User: What is the starting design, and how does it sit on its target?

The target is a DUF3846 domain-containing protein from Burkholderia: MVEVVRVNAQRETLALEGLTEFEILRALQNAVGGYIQVLRLRDGSIMVANEDGDIRNLPYNALASGLAGDQIVGDVVVMSDAEMRKYMGD

The starting nanobody is: EVQLVESGGGLVQPGGSLRLSCAASGRTYILLTLAWFRQAPGQEREFVAGIKRFTGSTLYADSVRGRFTNSRDNSKNTLYLQMNSLRAEDTAVYYCAATSGRLRLSSITPSQFNYWGQGTLVTVSS

Backbone model:
Amino acid sequence: MVEVVRVNAQRETLALEGLTEFEILRALQNAVGGYIQVLRLRDGSIMVANEDGDIRNLPYNALASGLAGDQIVGDVVVMSDAEMRKYMGD
Amino acid sequence: EVQLVESGGGLVQPGGSLRLSCAASGRTYILLTLAWFRQAPGQEREFVAGIKRFTGSTLYADSVRGRFTNSRDNSKNTLYLQMNSLRAEDTAVYYCAATSGRLRLSSITPSQFNYWGQGTLVTVSS
Repeated sequence: MVEVVRVNAQRETLALEGLTEFEILRALQNAVGGYIQVLRLRDGSIMVANEDGDIRNLPYNALASGLAGDQIVGDVVVMSDAEMRKYMGD
Repeated sequence: EVQLVESGGGLVQPGGSLRLSCAASGRTYILLTLAWFRQAPGQEREFVAGIKRFTGSTLYADSVRGRFTNSRDNSKNTLYLQMNSLRAEDTAVYYCAATSGRLRLSSITPSQFNYWGQGTLVTVSS
């Protein structure tokens, strides 16, 4: 399940099924509030975060930071490796 | 997990052209930026050209702008560097690099890239 993990600890499903690659990119960018970076988590899942979050002084995301084992700021998207391959694979 | 393999290097005369290829394999779907770097003897690796996966936006070092063209084939698994109007200063080992992570466009450095090829030698000599 592809989820947006908000800084306020709310989780929301992000619907990517049926979207084109460009629409998926737009959905990910909208969810994180800018251009994206992709982080591989220790459990093999994927976190999509704002690539400029530290420069933009985005707020600390405690839940995302716990998942990543690292300081994460801003809203993020979390998905499985299989989902990443499905939606972002060539 | 991600593997990058360069090819196409060789010896070429000044003013000549050469096309480098970089084949990506493995978990390529996590990659956001593909790039070429080069390293001349006694120098640090320097950025040459990059391409962002989703926008297709290309970035070039000032020293190669107008002479080199970075592109991808439609499979998105092969990166090309077309090098025209080659000069002796272009002599270097050329590396393909890729990242899934943060990229600072104002200061592109080797430390921003997670995956590297072994390099292909380009020699430009008269």

Model: The model cannot place this nanobody on the target with any certainty. All structures and binding effects here come from computation, not experiment. Numbering runs sequentially along each chain, with no antibody scheme. Every replacement is in the nanobody, and each mutant is compared with the parent, the best design so far.

User: What does R53L do in CDR2?

Model: Predicted binding is reduced. A long, positive side chain becomes a hydrophobic one, but neither design has a reliable placement, so contacts cannot explain the loss.

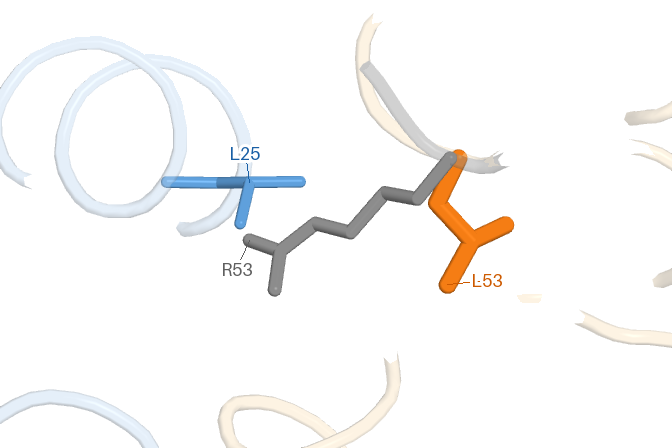
R53L near target Leu25, with the old binder laid onto the new pose, the old side chain gray, the new one orange and target residues blue. Here and below, any dashes link polar atoms that lie close in one sampled model; the text counts only contacts that most of the models share.

User: And S100G, in CDR3?

Model: Predicted binding is essentially unchanged. Glycine removes the hydroxyl and allows more backbone freedom, but the pose stays uncertain. The parent keeps Ser100.

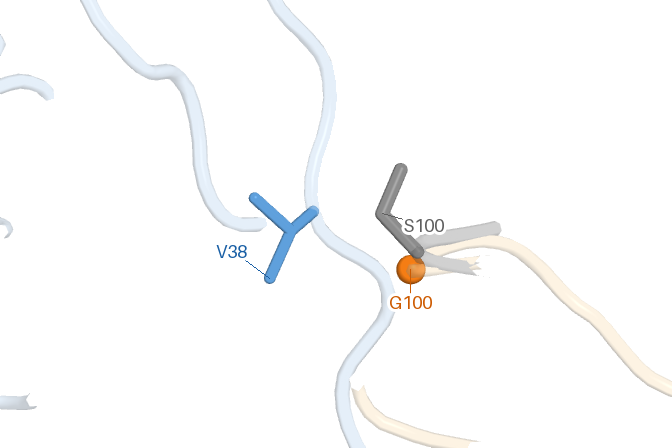
S100G beside target Val38.

User: What about G101A, next door?

Model: This mutant is less likely to bind, by the model. It adds only a methyl group, and with no dependable pose the cause is unclear.

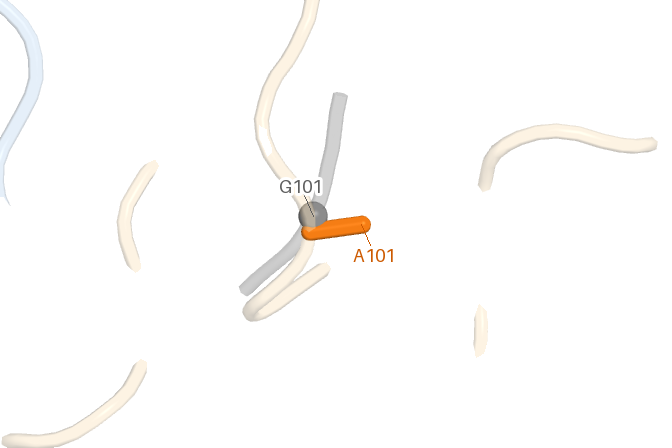
G101A, with the old binder laid onto the new pose and no target residue close enough to draw.

User: How does Y29W fare in CDR1?

Model: Predicted affinity decreases. Tryptophan is larger and lacks tyrosine's hydroxyl, though neither design settles well enough to show which difference matters.

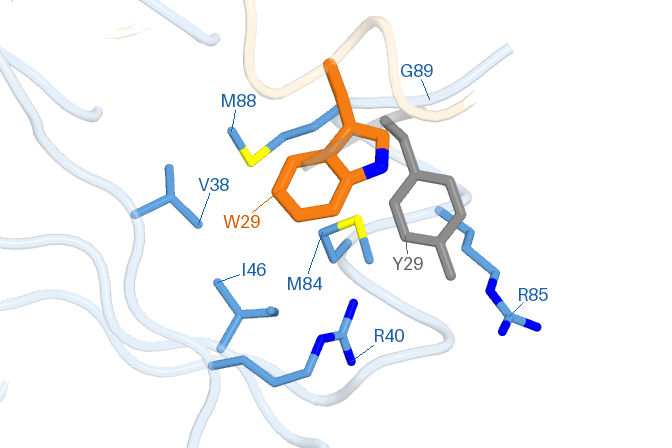
Y29W among target residues including Met84, Arg85 and Met88.

User: Does K52R in CDR2 make a difference?

Model: Predicted binding stays about the same. The positive charge is preserved and the placement remains unresolved, so the starting design is still the parent.

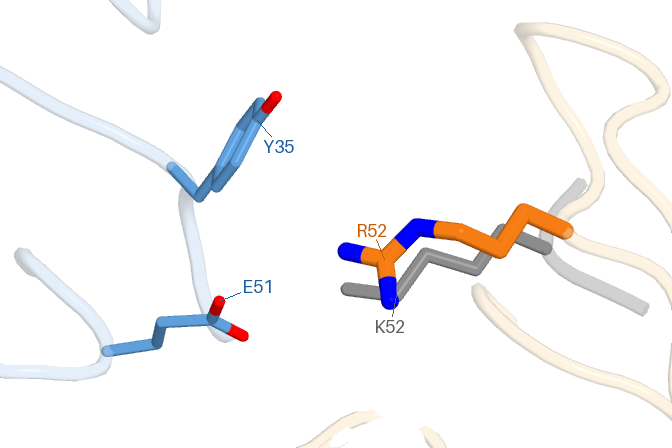
K52R near target Tyr35 and Glu51.

User: What happens with R102Q in CDR3?

Model: It is predicted to stabilize the complex, and a credible pose emerges. Gln102 hydrogen-bonds to the target's Gln29 and rests against its Tyr35 and Ile36. It also bonds to the backbone of Ile36, including a pairing of the main chains, while its own backbone bonds to target Glu51.

A neutral amide can both donate and accept hydrogen bonds, which probably suits this spot at the edge of a target strand better than arginine's longer, charged side chain. This mutant becomes the parent.

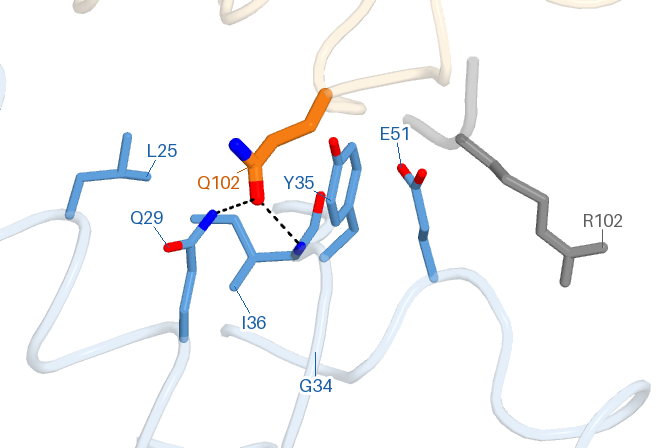
R102Q near target Gln29, Tyr35, Ile36 and Glu51, with the old binder laid onto the new pose.

User: And Q102T at the same position?

Model: It is expected to be a weaker binder. Thr102 retains the hydrogen bonds to target Ile36 and Glu51, but loses the bond to Gln29 and the close fit against Tyr35 and Ile36. The nanobody's Leu103 also loses its backbone bond to Glu51. Threonine is polar too, but seems too short to do glutamine's job, so Gln102 stays.

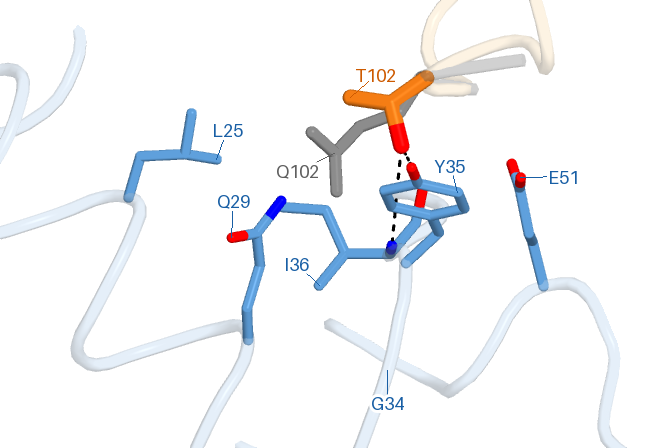
Q102T with target Gln29, Tyr35, Ile36 and Glu51.

User: What does G101M do?

Model: Predicted affinity increases. Gly101 only grazes the target's Ile36, Gln37 and Glu51, whereas Met101 lies against Gln37 and Glu51. Its long, flexible side chain plausibly covers the nonpolar stems of these polar residues. Alanine may be too short for that, although it was tried in a parent without a settled pose, so the comparison is loose. Met101 is carried forward.

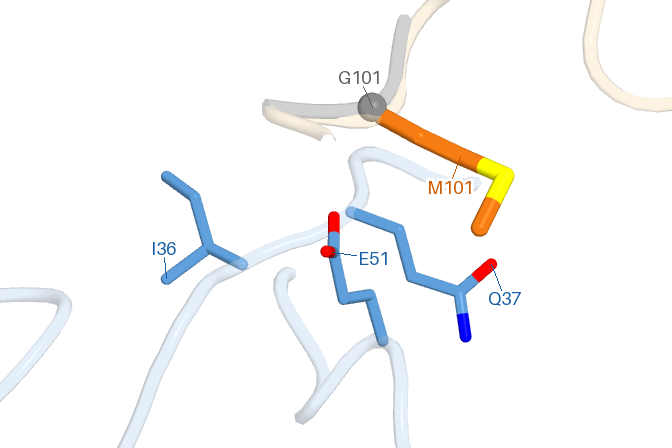
G101M beside target Ile36, Gln37 and Glu51.

User: How about S100T?

Model: Predicted binding is improved. Serine and threonine both sit against target Val38 and hydrogen-bond to its backbone, including a main-chain pairing, so the contacts alone do not explain the gain. Threonine keeps the hydroxyl, and its branched shape may favor an extended backbone alongside the target strand. The parent now carries R102Q+G101M+S100T.

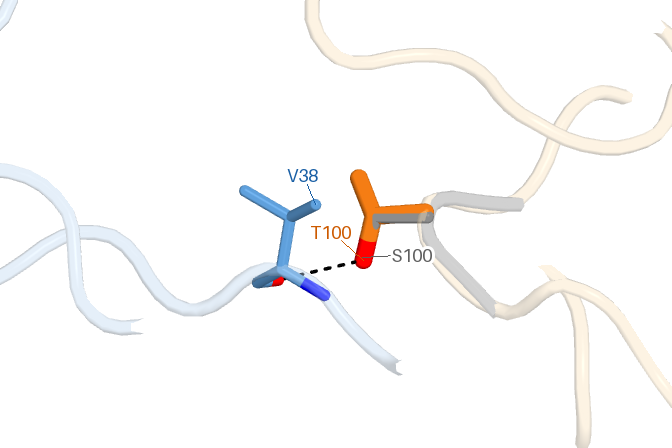
S100T against target Val38.

User: What does Y29Q do in this parent?

Model: It is predicted to destabilize the complex greatly. Tyr29 hydrogen-bonds to the target's Asp81 and leans on Asp81, Met84 and Arg85 along a helix. The glutamine still meets Met84, but otherwise shifts to target Met88, Gly89 and Asp90, with a hydrogen bond to Asp90. These new contacts apparently cannot make up for the ring's broad surface and the bond to Asp81.

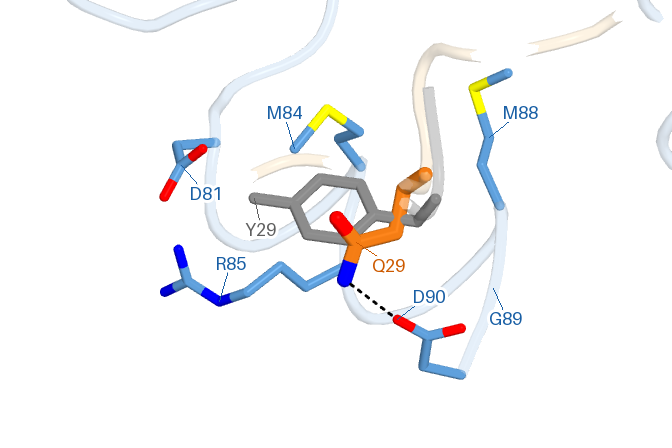
Y29Q with target Asp81, Met84, Arg85, Met88, Gly89 and Asp90.

User: And R27H, nearby in CDR1?

Model: Predicted affinity hardly moves. Arg27 forms a salt bridge with target Asp81, but also lies against the target's Arg40, a like charge. His27 gives up the salt bridge and hydrogen-bonds to Arg40 while still touching it. The lost attraction and the relieved repulsion may roughly cancel. Arg27 remains.

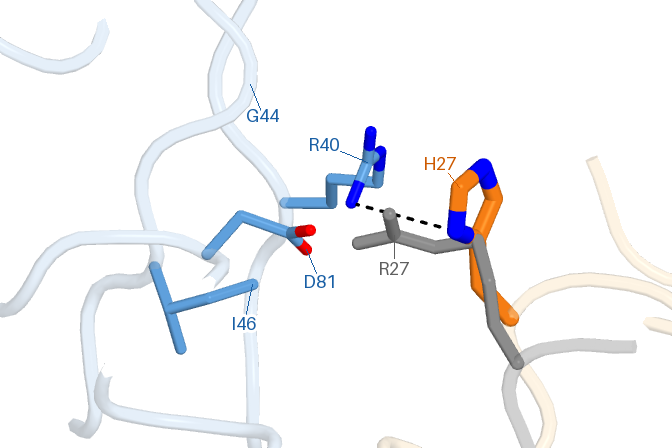
R27H near target Arg40 and Asp81.

User: What about F113M in CDR3?

Model: Predicted binding is effectively unchanged. Neither side chain makes lasting contact with the target, which fits an exchange of hydrophobic residues having little effect. The parent keeps Phe113.

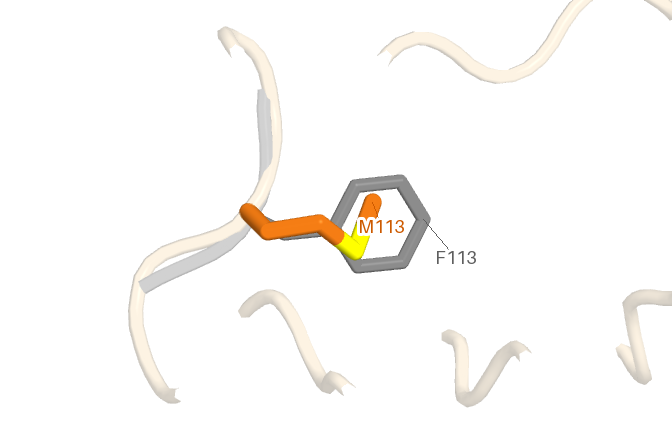
F113M, with no target residue close enough to draw.

User: How does Y29I compare with the parent?

Model: It is far less likely to bind, by the model, and no longer has a trustworthy pose. Isoleucine is short and branched, and its side chain cannot reproduce tyrosine's hydrogen bond to target Asp81. It probably also covers less of the target's Met84 and Arg85.

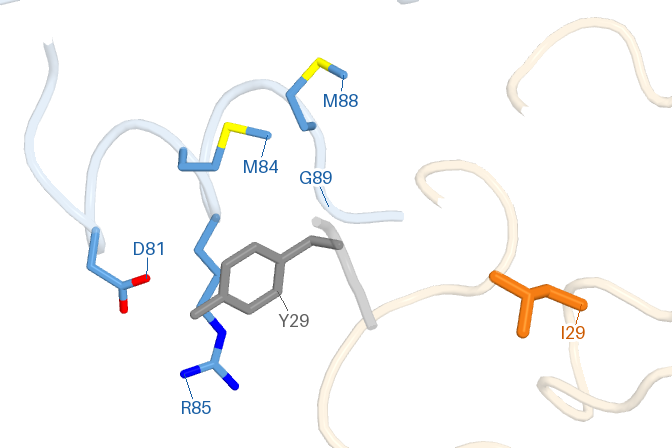
Y29I laid onto the earlier design's pose, near target Asp81, Met84 and Arg85.

User: What is the effect of T55S in CDR2?

Model: Predicted affinity decreases. Thr55 has no persistent target contact, and Ser55 merely brushes target Phe22, so the interface offers little explanation. The missing methyl group might help shape the loop. Thr55 stays.

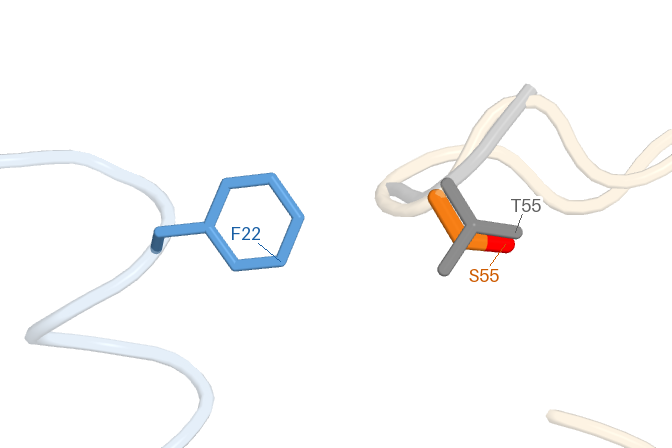
T55S near target Phe22.

User: And Y29M?

Model: This is expected to be a much weaker binder, and its placement becomes uncertain. Methionine is long and hydrophobic, but has neither a flat ring to lay on the target helix nor a hydroxyl for its Asp81. With glutamine and isoleucine also doing poorly, and tryptophan in the starting design, the site appears to prefer tyrosine's particular shape and polar tip.

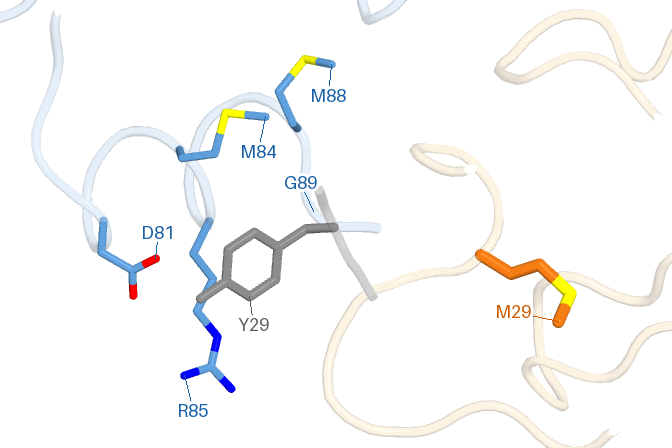
Y29M laid onto the earlier design's pose, near target Asp81, Met84 and Arg85.

User: What does L103F do in CDR3?

Model: Predicted binding is sharply reduced. Phe103 keeps leucine's backbone hydrogen bond to target Glu51, but its neighbors in the nanobody suffer. Met101 loses contact with target Gln37, and Arg104 loses its backbone bond to Glu51. The bulkier ring probably disturbs the loop's shape, so Leu103 is retained.

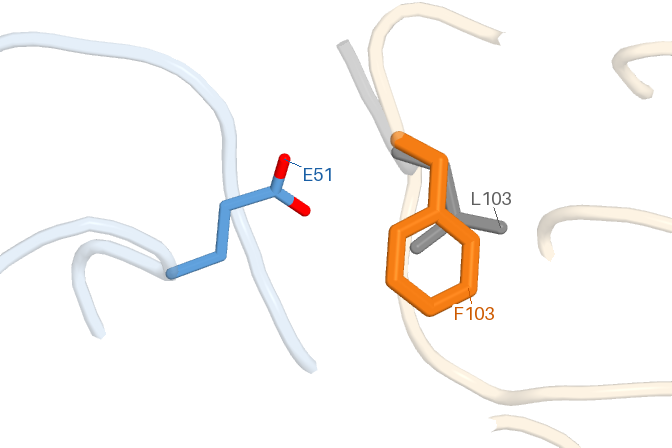
L103F beside target Glu51.

User: What happens with Q102R?

Model: Predicted affinity falls steeply, and the model can no longer place the nanobody reliably. Restoring arginine removes the amide that suits the target's Gln29 and the backbone of its Ile36. Thr100 and Met101 do not compensate, which suggests that the pose still depends on position 102.

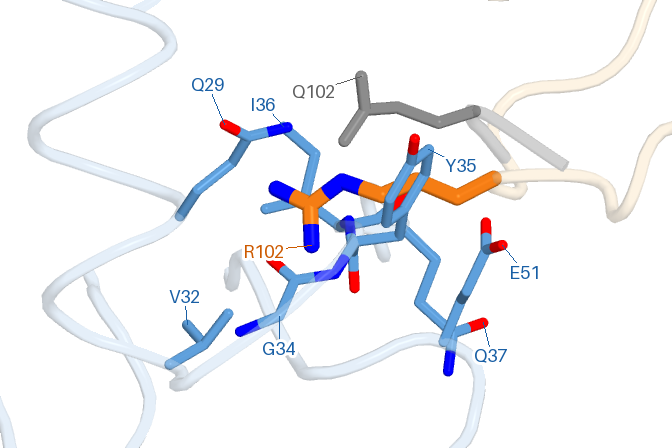
Q102R laid onto the earlier design's pose, near target Gln29, Tyr35, Ile36 and Glu51.

User: Which design is best overall?

Model: The one carrying S100T+G101M+R102Q: EVQLVESGGGLVQPGGSLRLSCAASGRTYILLTLAWFRQAPGQEREFVAGIKRFTGSTLYADSVRGRFTNSRDNSKNTLYLQMNSLRAEDTAVYYCAATTMQLRLSSITPSQFNYWGQGTLVTVSS

It is expected to be a much stronger binder than the starting design, although the model is only moderately sure of its interface.

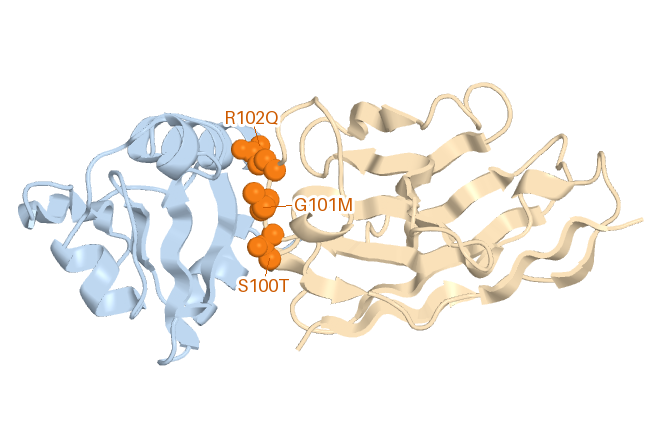
The whole final complex, with the target pale blue, the binder pale orange and the side chains that differ from the start as orange spheres.

User: So what does this target want from a binder?

Model: The predictions favor a CDR3 that pairs its backbone with the target strand from Ile36 to Val38. They prefer a small, branched, hydroxyl-bearing threonine at 100, a long, flexible methionine at 101 against target Gln37 and Glu51, and a neutral glutamine at 102 that reaches target Gln29. The nanobody's backbone from 102 to 104 hydrogen-bonds to Glu51, and its Arg104 forms a salt bridge with target Asp52, despite the like charge of target Arg56 nearby.

In CDR1 they favor tyrosine at 29, with its ring on the target helix and a hydrogen bond to Asp81. The nanobody's Ile30 and Leu32 add hydrophobic contact with target Val38, though neither was varied. In CDR2, Arg53 forms salt bridges with target Glu21 and Asp90, while Phe54, also unvaried, rests against target Glu21, Leu25 and Met88.

Histidine at 27 and methionine at 113 are tolerated without gain. The predictions argue most strongly against glutamine, isoleucine or methionine at 29, arginine at 102 and phenylalanine at 103. They also disfavor threonine at 102 and serine at 55, and, in the starting design, leucine at 53, alanine at 101 and tryptophan at 29.